User: The target is a NUDIX hydrolase from Verrucomicrobiota: MCDYQVGVFPVTADDKLVLVTTRTSGYWIFPKGNVEPGRSDRDVARDEAYEEAGAVGALKSDYYEFETPQGKENRLRLYPMKVKELLKHFPEADERERMVVSFDKAEKMVEKDLREIIRKMRKKYA

The starting design is a 65-residue minibinder: MDPEVERLLRNPEFMAWVRENHEEGLRLSQRNPASITLEQRDELFSAMAKALYEEFEADRRAAAQ

Here is the predicted structure of the unmutated complex.
Amino acid sequence: MCDYQVGVFPVTADDKLVLVTTRTSGYWIFPKGNVEPGRSDRDVARDEAYEEAGAVGALKSDYYEFETPQGKENRLRLYPMKVKELLKHFPEADERERMVVSFDKAEKMVEKDLREIIRKMRKKYA
Amino acid sequence: MDPEVERLLRNPEFMAWVRENHEEGLRLSQRNPASITLEQRDELFSAMAKALYEEFEADRRAAAQ
Repeated sequence: MCDYQVGVFPVTADDKLVLVTTRTSGYWIFPKGNVEPGRSDRDVARDEAYEEAGAVGALKSDYYEFETPQGKENRLRLYPMKVKELLKHFPEADERERMVVSFDKAEKMVEKDLREIIRKMRKKYA
Repeated sequence: MDPEVERLLRNPEFMAWVRENHEEGLRLSQRNPASITLEQRDELFSAMAKALYEEFEADRRAAAQ
């Protein structure tokens, strides 16, 4: 039963955040997807980072959980990722925009709920 | 193949760790082979192997403390 999503908080070596747009509405979000039975949450999050953002990197073992108030009440578990590569070609490259931005700019690009997530998680990089 | 990646794949402790916990991570490109070229698949595999090796080293460091 899926009552949460998993994704990554993808940070580059120069302390910038990788964000992508939703496919339909163009809102800036973290790469994420639904949990998959029989697969670890970290592997699913790793797959989504590649598929949605072309981001490949090392995930921390711990995650941070946040509530994401959408039509269906979902929770989001974000694994910090140290980005090693940002690939130019990836499955959803033609369906999503991707930006690599400072934490300050990222906070201005996202909706309020995600802004608070960025504010909390960026403290590990200061 | 990247010589660094070749060296990582010959590390028996790393490969055992991957097989136990992260084998599907190394097989990411195999899920959708028709969607990328062989060059792109090699690039992805190389990036993933290096990323997972970093996770492996982090786990070893944590266990040693």

Where does it sit?

Reply: It covers a target helix bearing Arg42, Arg46, Asp47 and Tyr50, the strand segments Val56 to Leu59 and Lys82 to Glu85, and nearby loops. Every structure and effect described here comes from computational prediction, not measurement.

User: What does Leu44Trp do to the binder?

Reply: It is predicted to improve binding, and this mutant becomes the running best. From a binder helix, Leu44 rests against the target's Tyr50 and Leu87, while tryptophan keeps only Tyr50. Its broad ring may suit that aromatic neighbour, though new hydrogen bonds could also help, from binder His22 to target Asp43 and from binder Ser35 to the target's Pro91 backbone.

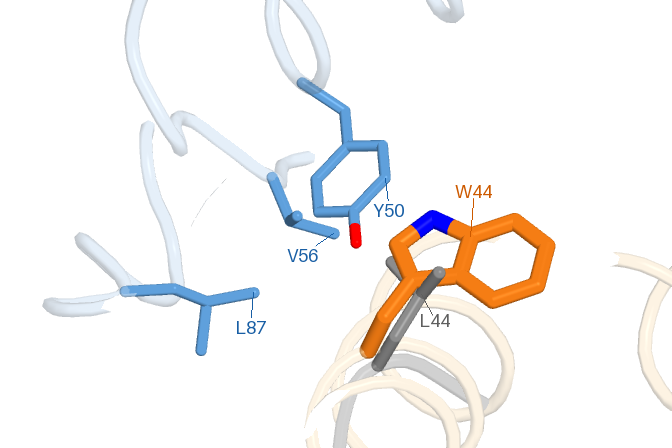
Leu44Trp, with the old side chain gray, the new one orange, and target Tyr50, Val56 and Leu87 blue. Each close-up shows one of several predicted models, with close polar atoms joined by dashes; the discussion ignores those that don't recur across predictions.

User: How about adding Asn32Tyr?

Reply: Predicted affinity decreases sharply. The helical Asn32 has no stable target contact here, and with tyrosine the binder cannot be placed reliably, so the contacts offer no explanation.

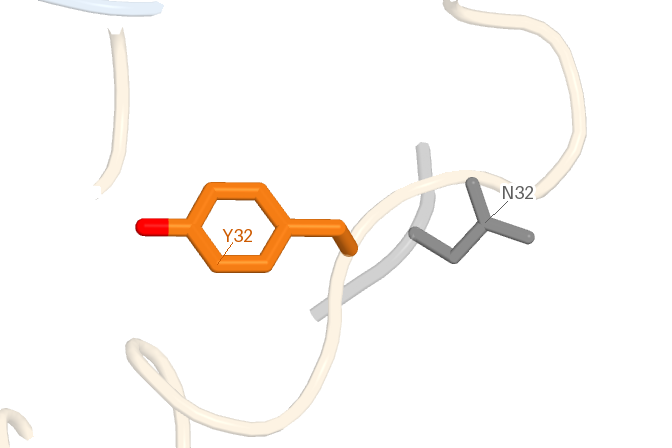
Asn32Tyr laid onto the earlier design's pose, with no target residue near enough to draw.

User: And Arg27Leu?

Reply: Predicted binding is about the same, so the change is not kept. Leucine removes a binder loop charge near the target's Arg39 and makes no lasting contact itself. Binder Arg31 now approaches that arginine, perhaps trading one repulsion for another.

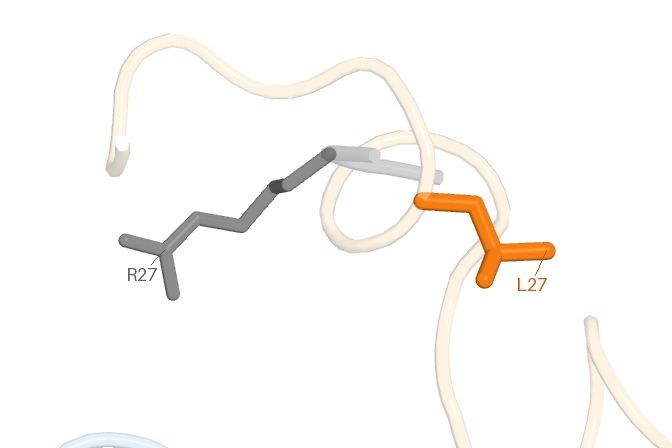
Arg27Leu, with the old binder laid onto the new pose and no target residue within drawing range.

User: What happens with Ala47Ser?

Reply: This mutant is predicted to bind far worse. Like alanine, serine lies against the target's Val56 and Glu85, and it adds a hydrogen bond to the latter. However, the binder shifts and loses its hydrogen bond to target Pro91. This helix position may prefer a nonpolar group.

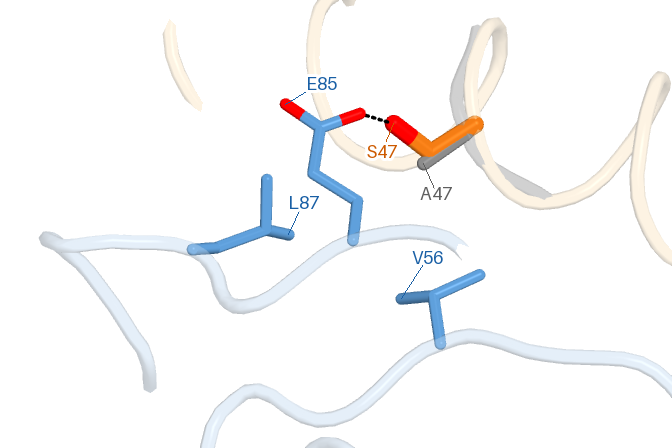
Ala47Ser beside target Val56, Glu85 and Leu87.

User: What about Glu24Asn?

Reply: Predicted affinity hardly moves. In a binder loop, Glu24 forms a salt bridge with the target's Arg39 but also sits by its acidic Asp43 and Asp47. Asparagine only grazes Arg39, so the lost attraction and the relieved repulsion may cancel.

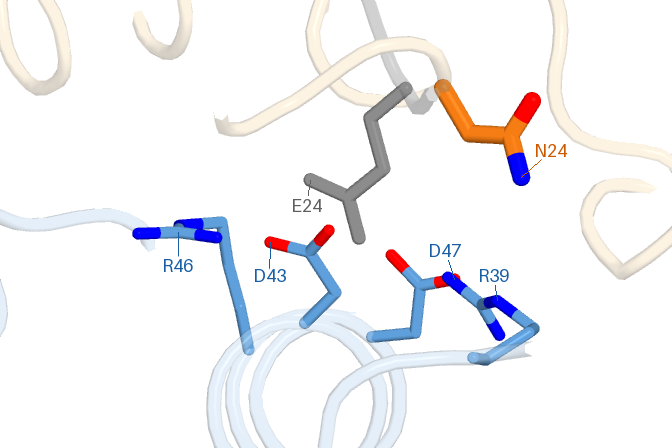
Glu24Asn with target Arg39, Asp43, Arg46 and Asp47.

User: How does Ser35Leu fare?

Reply: It is predicted to bind about as well as the running best. This helix position exchanges a hydrogen bond to the target's Pro91 backbone for nonpolar contact with the same residue, apparently an even trade.

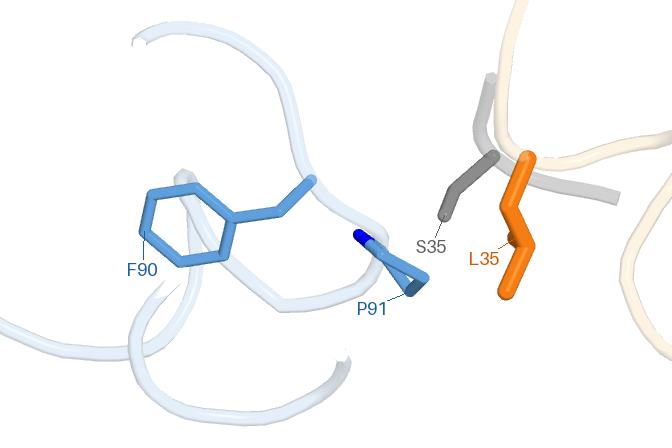
Ser35Leu near target Phe90 and Pro91.

User: And Glu43Gly?

Reply: The change is predicted to impair binding. Both residues merely brush the target's Leu87, so the contacts say little. Glycine's flexibility may weaken the binder helix that carries Trp44.

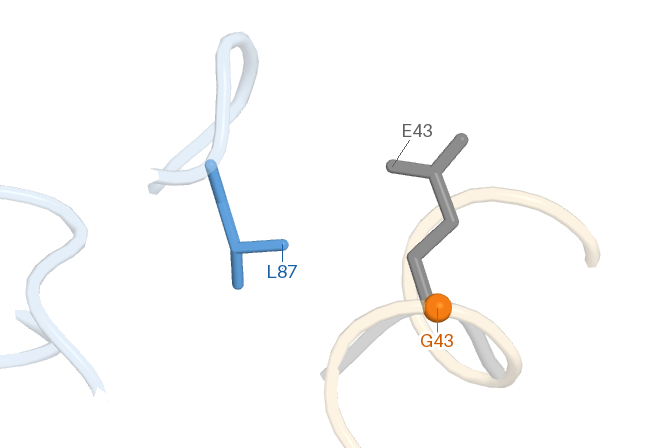
Glu43Gly next to target Leu87.

User: What does Glu24Phe do?

Reply: It leaves predicted binding essentially unchanged. Phenylalanine gives up the salt bridge to target Arg39 and finds no regular partner. As with asparagine, this suggests that binder Glu24 offers little net benefit.

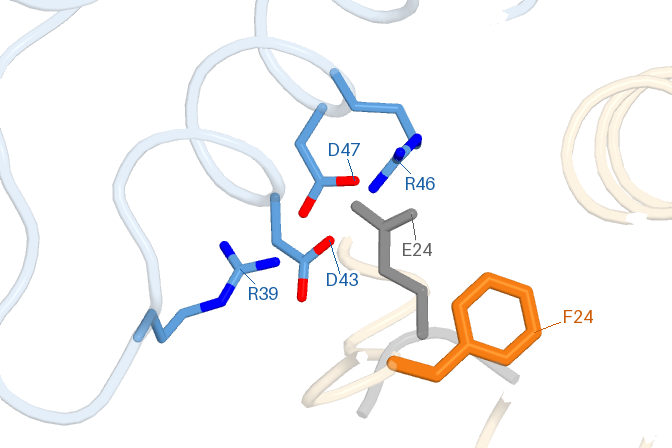
Glu24Phe with target Arg39, Asp43, Arg46 and Asp47.

User: What about Ile36Thr?

Reply: A large decrease in affinity is predicted. Ile36 reaches from a binder loop to the target's Phe90 and Pro91, whereas the threonine mutant has no dependable placement. A smaller, more polar side chain probably serves this hydrophobic patch poorly.

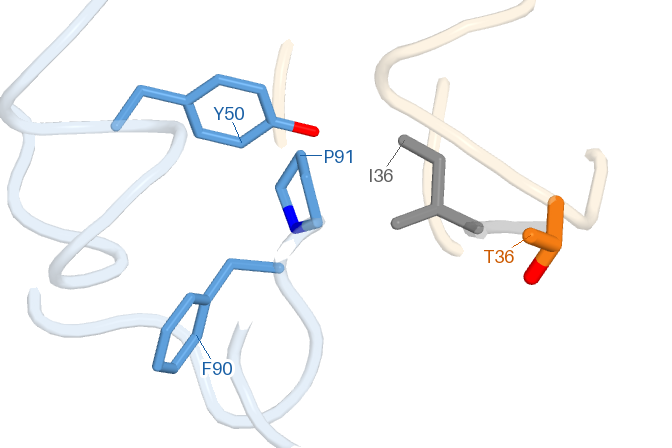
Ile36Thr with target Tyr50, Phe90 and Pro91.

User: And Pro33Ala?

Reply: Predicted affinity increases, making Pro33Ala/Leu44Trp the running best. Proline touches the target's Pro91 and alanine does not, but neighbouring binder Asn32 now meets target Glu51. The hydrogen bonds gained with Trp44 disappear. Removing proline may let this binder helix settle differently, although the contacts alone do not explain the gain.

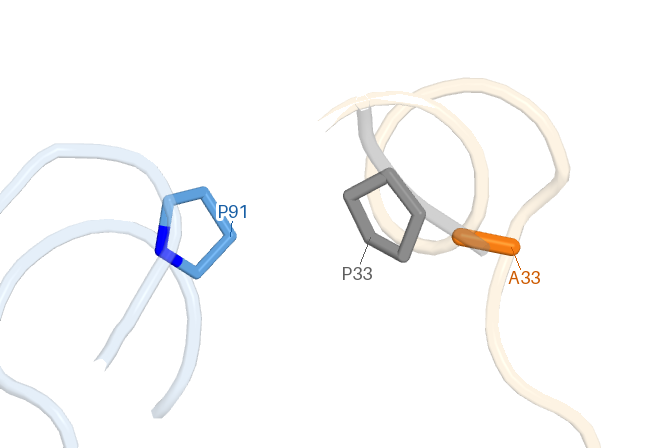
Pro33Ala near target Pro91.

User: What does Glu43Pro do on that background?

Reply: It is predicted to impair binding severely. Glutamate only skims the target's Leu87 and His89, and proline skims Leu87. Farther away, binder Leu28 loses target Tyr50, and binder Asn32 loses target Glu51 and Pro91. Proline and glycine both tend to disrupt helices, suggesting a structural role for position 43.

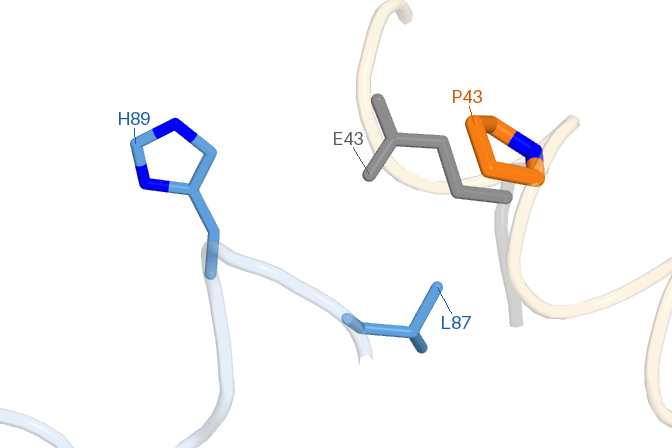
Glu43Pro beside target Leu87 and His89.

User: How about Ala51Thr?

Reply: The mutant is predicted to bind much worse. Ala51 sits on a binder helix against the target's Gly57. Threonine also reaches target Ala58, but binder Glu54 loses its packing against Ala58 and Lys82 of the target. The branched side chain may be too bulky for so close an approach.

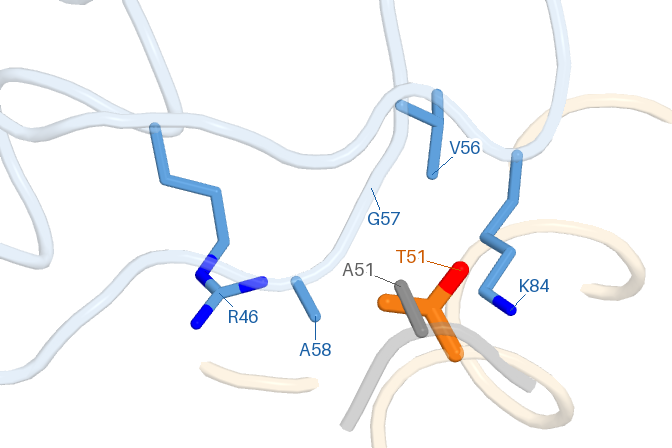
Ala51Thr among target Arg46, Val56, Gly57, Ala58 and Lys84.

User: And Ser35Tyr?

Reply: Predicted affinity decreases. Serine by now makes only glancing contact with the target's Pro91. Tyrosine leans on it fully, while binder Glu24 draws away from target Asp43. Since leucine reaches Pro91 without penalty on the earlier background, the larger ring may be harder to accommodate.

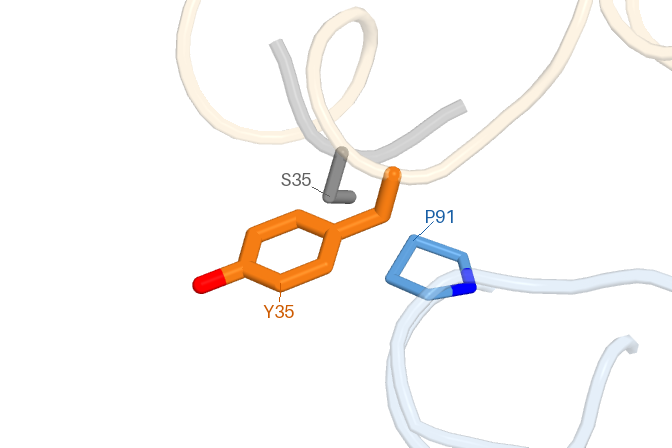
Ser35Tyr next to target Pro91.

User: What happens with His22Gln?

Reply: This mutant is predicted to bind better, so the running best is now His22Gln/Pro33Ala/Leu44Trp. From a binder loop, glutamine keeps histidine's hydrogen bond to the target's Arg46 without pressing against it. Binder Arg31 gains a salt bridge to target Asp47, though some like charges also come closer. The flexible amide may allow a better fit along this charged helix.

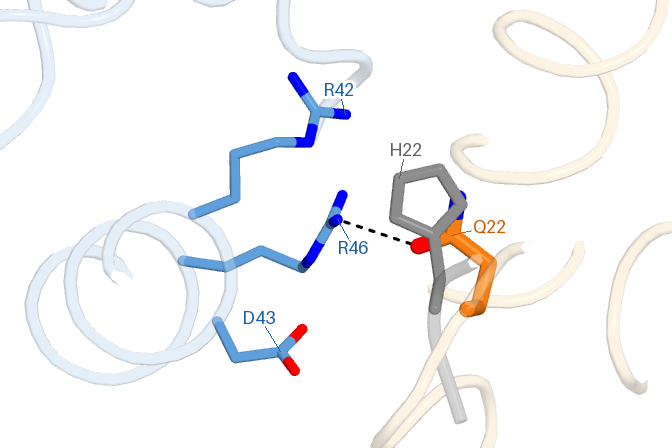
His22Gln with target Arg42, Asp43 and Arg46.

User: What about Asn32Arg?

Reply: It is predicted to bind far worse. Binder Asn32 now hydrogen-bonds to the target's Asp47 and nestles against its Tyr50, Glu51 and Pro91. Arginine forms salt bridges with Asp47 and Glu51, but leaves Tyr50 and Pro91 and nears target Arg39. Binder Ser29 and Arg31 both lose their bonds to Asp47, and Arg31 also loses target Glu48, so the new charge seems to compete with its neighbours.

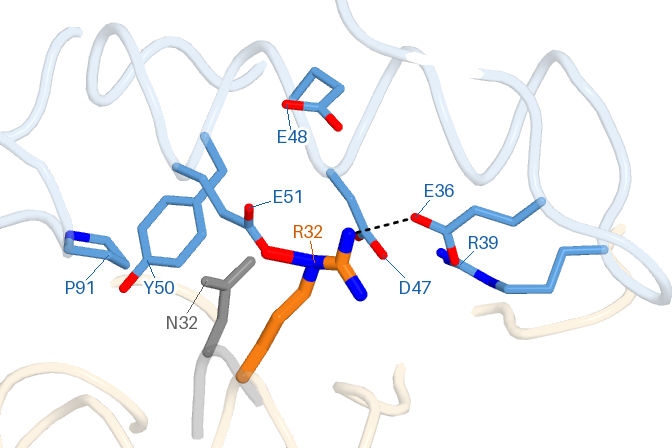
Asn32Arg among target Glu36, Arg39, Asp47, Glu48, Tyr50, Glu51 and Pro91.

User: And Ile36Trp?

Reply: The change is predicted to impair binding greatly. Tryptophan retains isoleucine's current partners, target Tyr50 and Pro91, and adds Glu51. Yet binder Gln22 loses its hydrogen bond to target Arg46, and binder Glu24 its salt bridge to target Arg39. The extra bulk probably rearranges the surrounding interface.

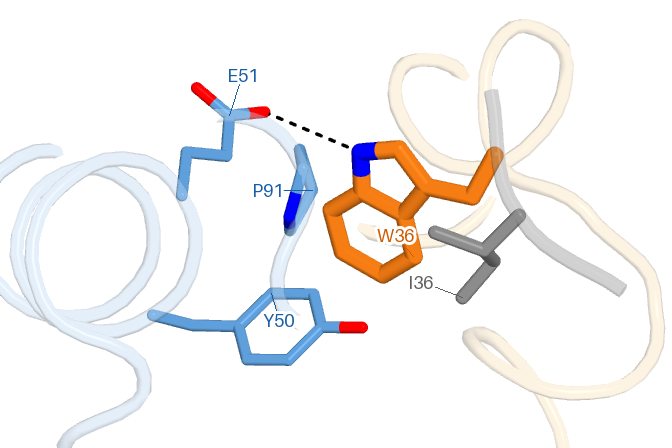
Ile36Trp beside target Tyr50, Glu51 and Pro91.

User: Which design comes out best overall?

Reply: His22Gln/Pro33Ala/Leu44Trp, which is predicted to bind far better than the start and has a confidently modelled interface. Its sequence is: MDPEVERLLRNPEFMAWVRENQEEGLRLSQRNAASITLEQRDEWFSAMAKALYEEFEADRRAAAQ

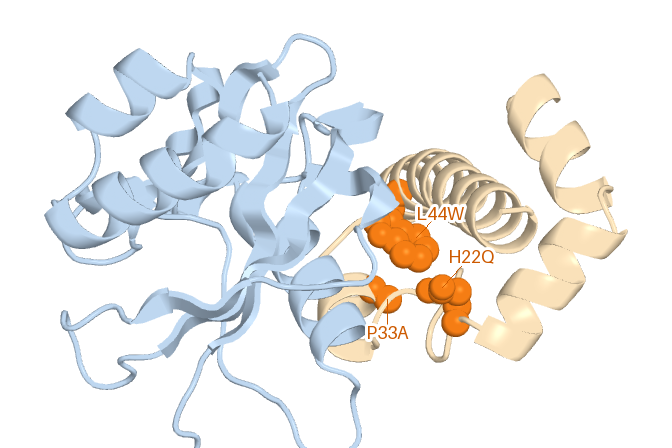
The whole final complex, with the target pale blue, the binder pale orange, and side chains that differ from the start as orange spheres.

User: What does this target want from a binder?

Reply: The predictions favor a closely fitted nonpolar centre. Binder Trp44, Leu28 and Ile36 gather around target Tyr50, with a large aromatic preferred at 44 and a medium hydrophobic side chain at 36. Small alanines at binder positions 47 and 51 lie against target Val56 and Gly57, while binder Met48, which is never varied, meets target Arg46 and Val56.

Around that centre, they favor neutral amides at binder positions 22 and 32, hydrogen-bonded to target Arg46 and Asp47, and alanine over proline at binder position 33. Modelled salt bridges join binder Arg31 to the acidic patch around target Asp47, binder Lys50 to target Glu85, binder Glu54 to target Lys82 and Lys84, and binder Glu55 to target Arg42 and Arg46, though no change tests these directly.

Binder positions 24 and 27 tolerate the replacements tried, and 35 accepts leucine. The predictions argue against glycine or proline at 43, serine at 47, threonine at 51, tyrosine or arginine at 32, tyrosine at 35, and threonine or tryptophan at 36. Several of these add a local contact while disturbing others, so the predictions favor side chains that preserve the fit of the whole interface.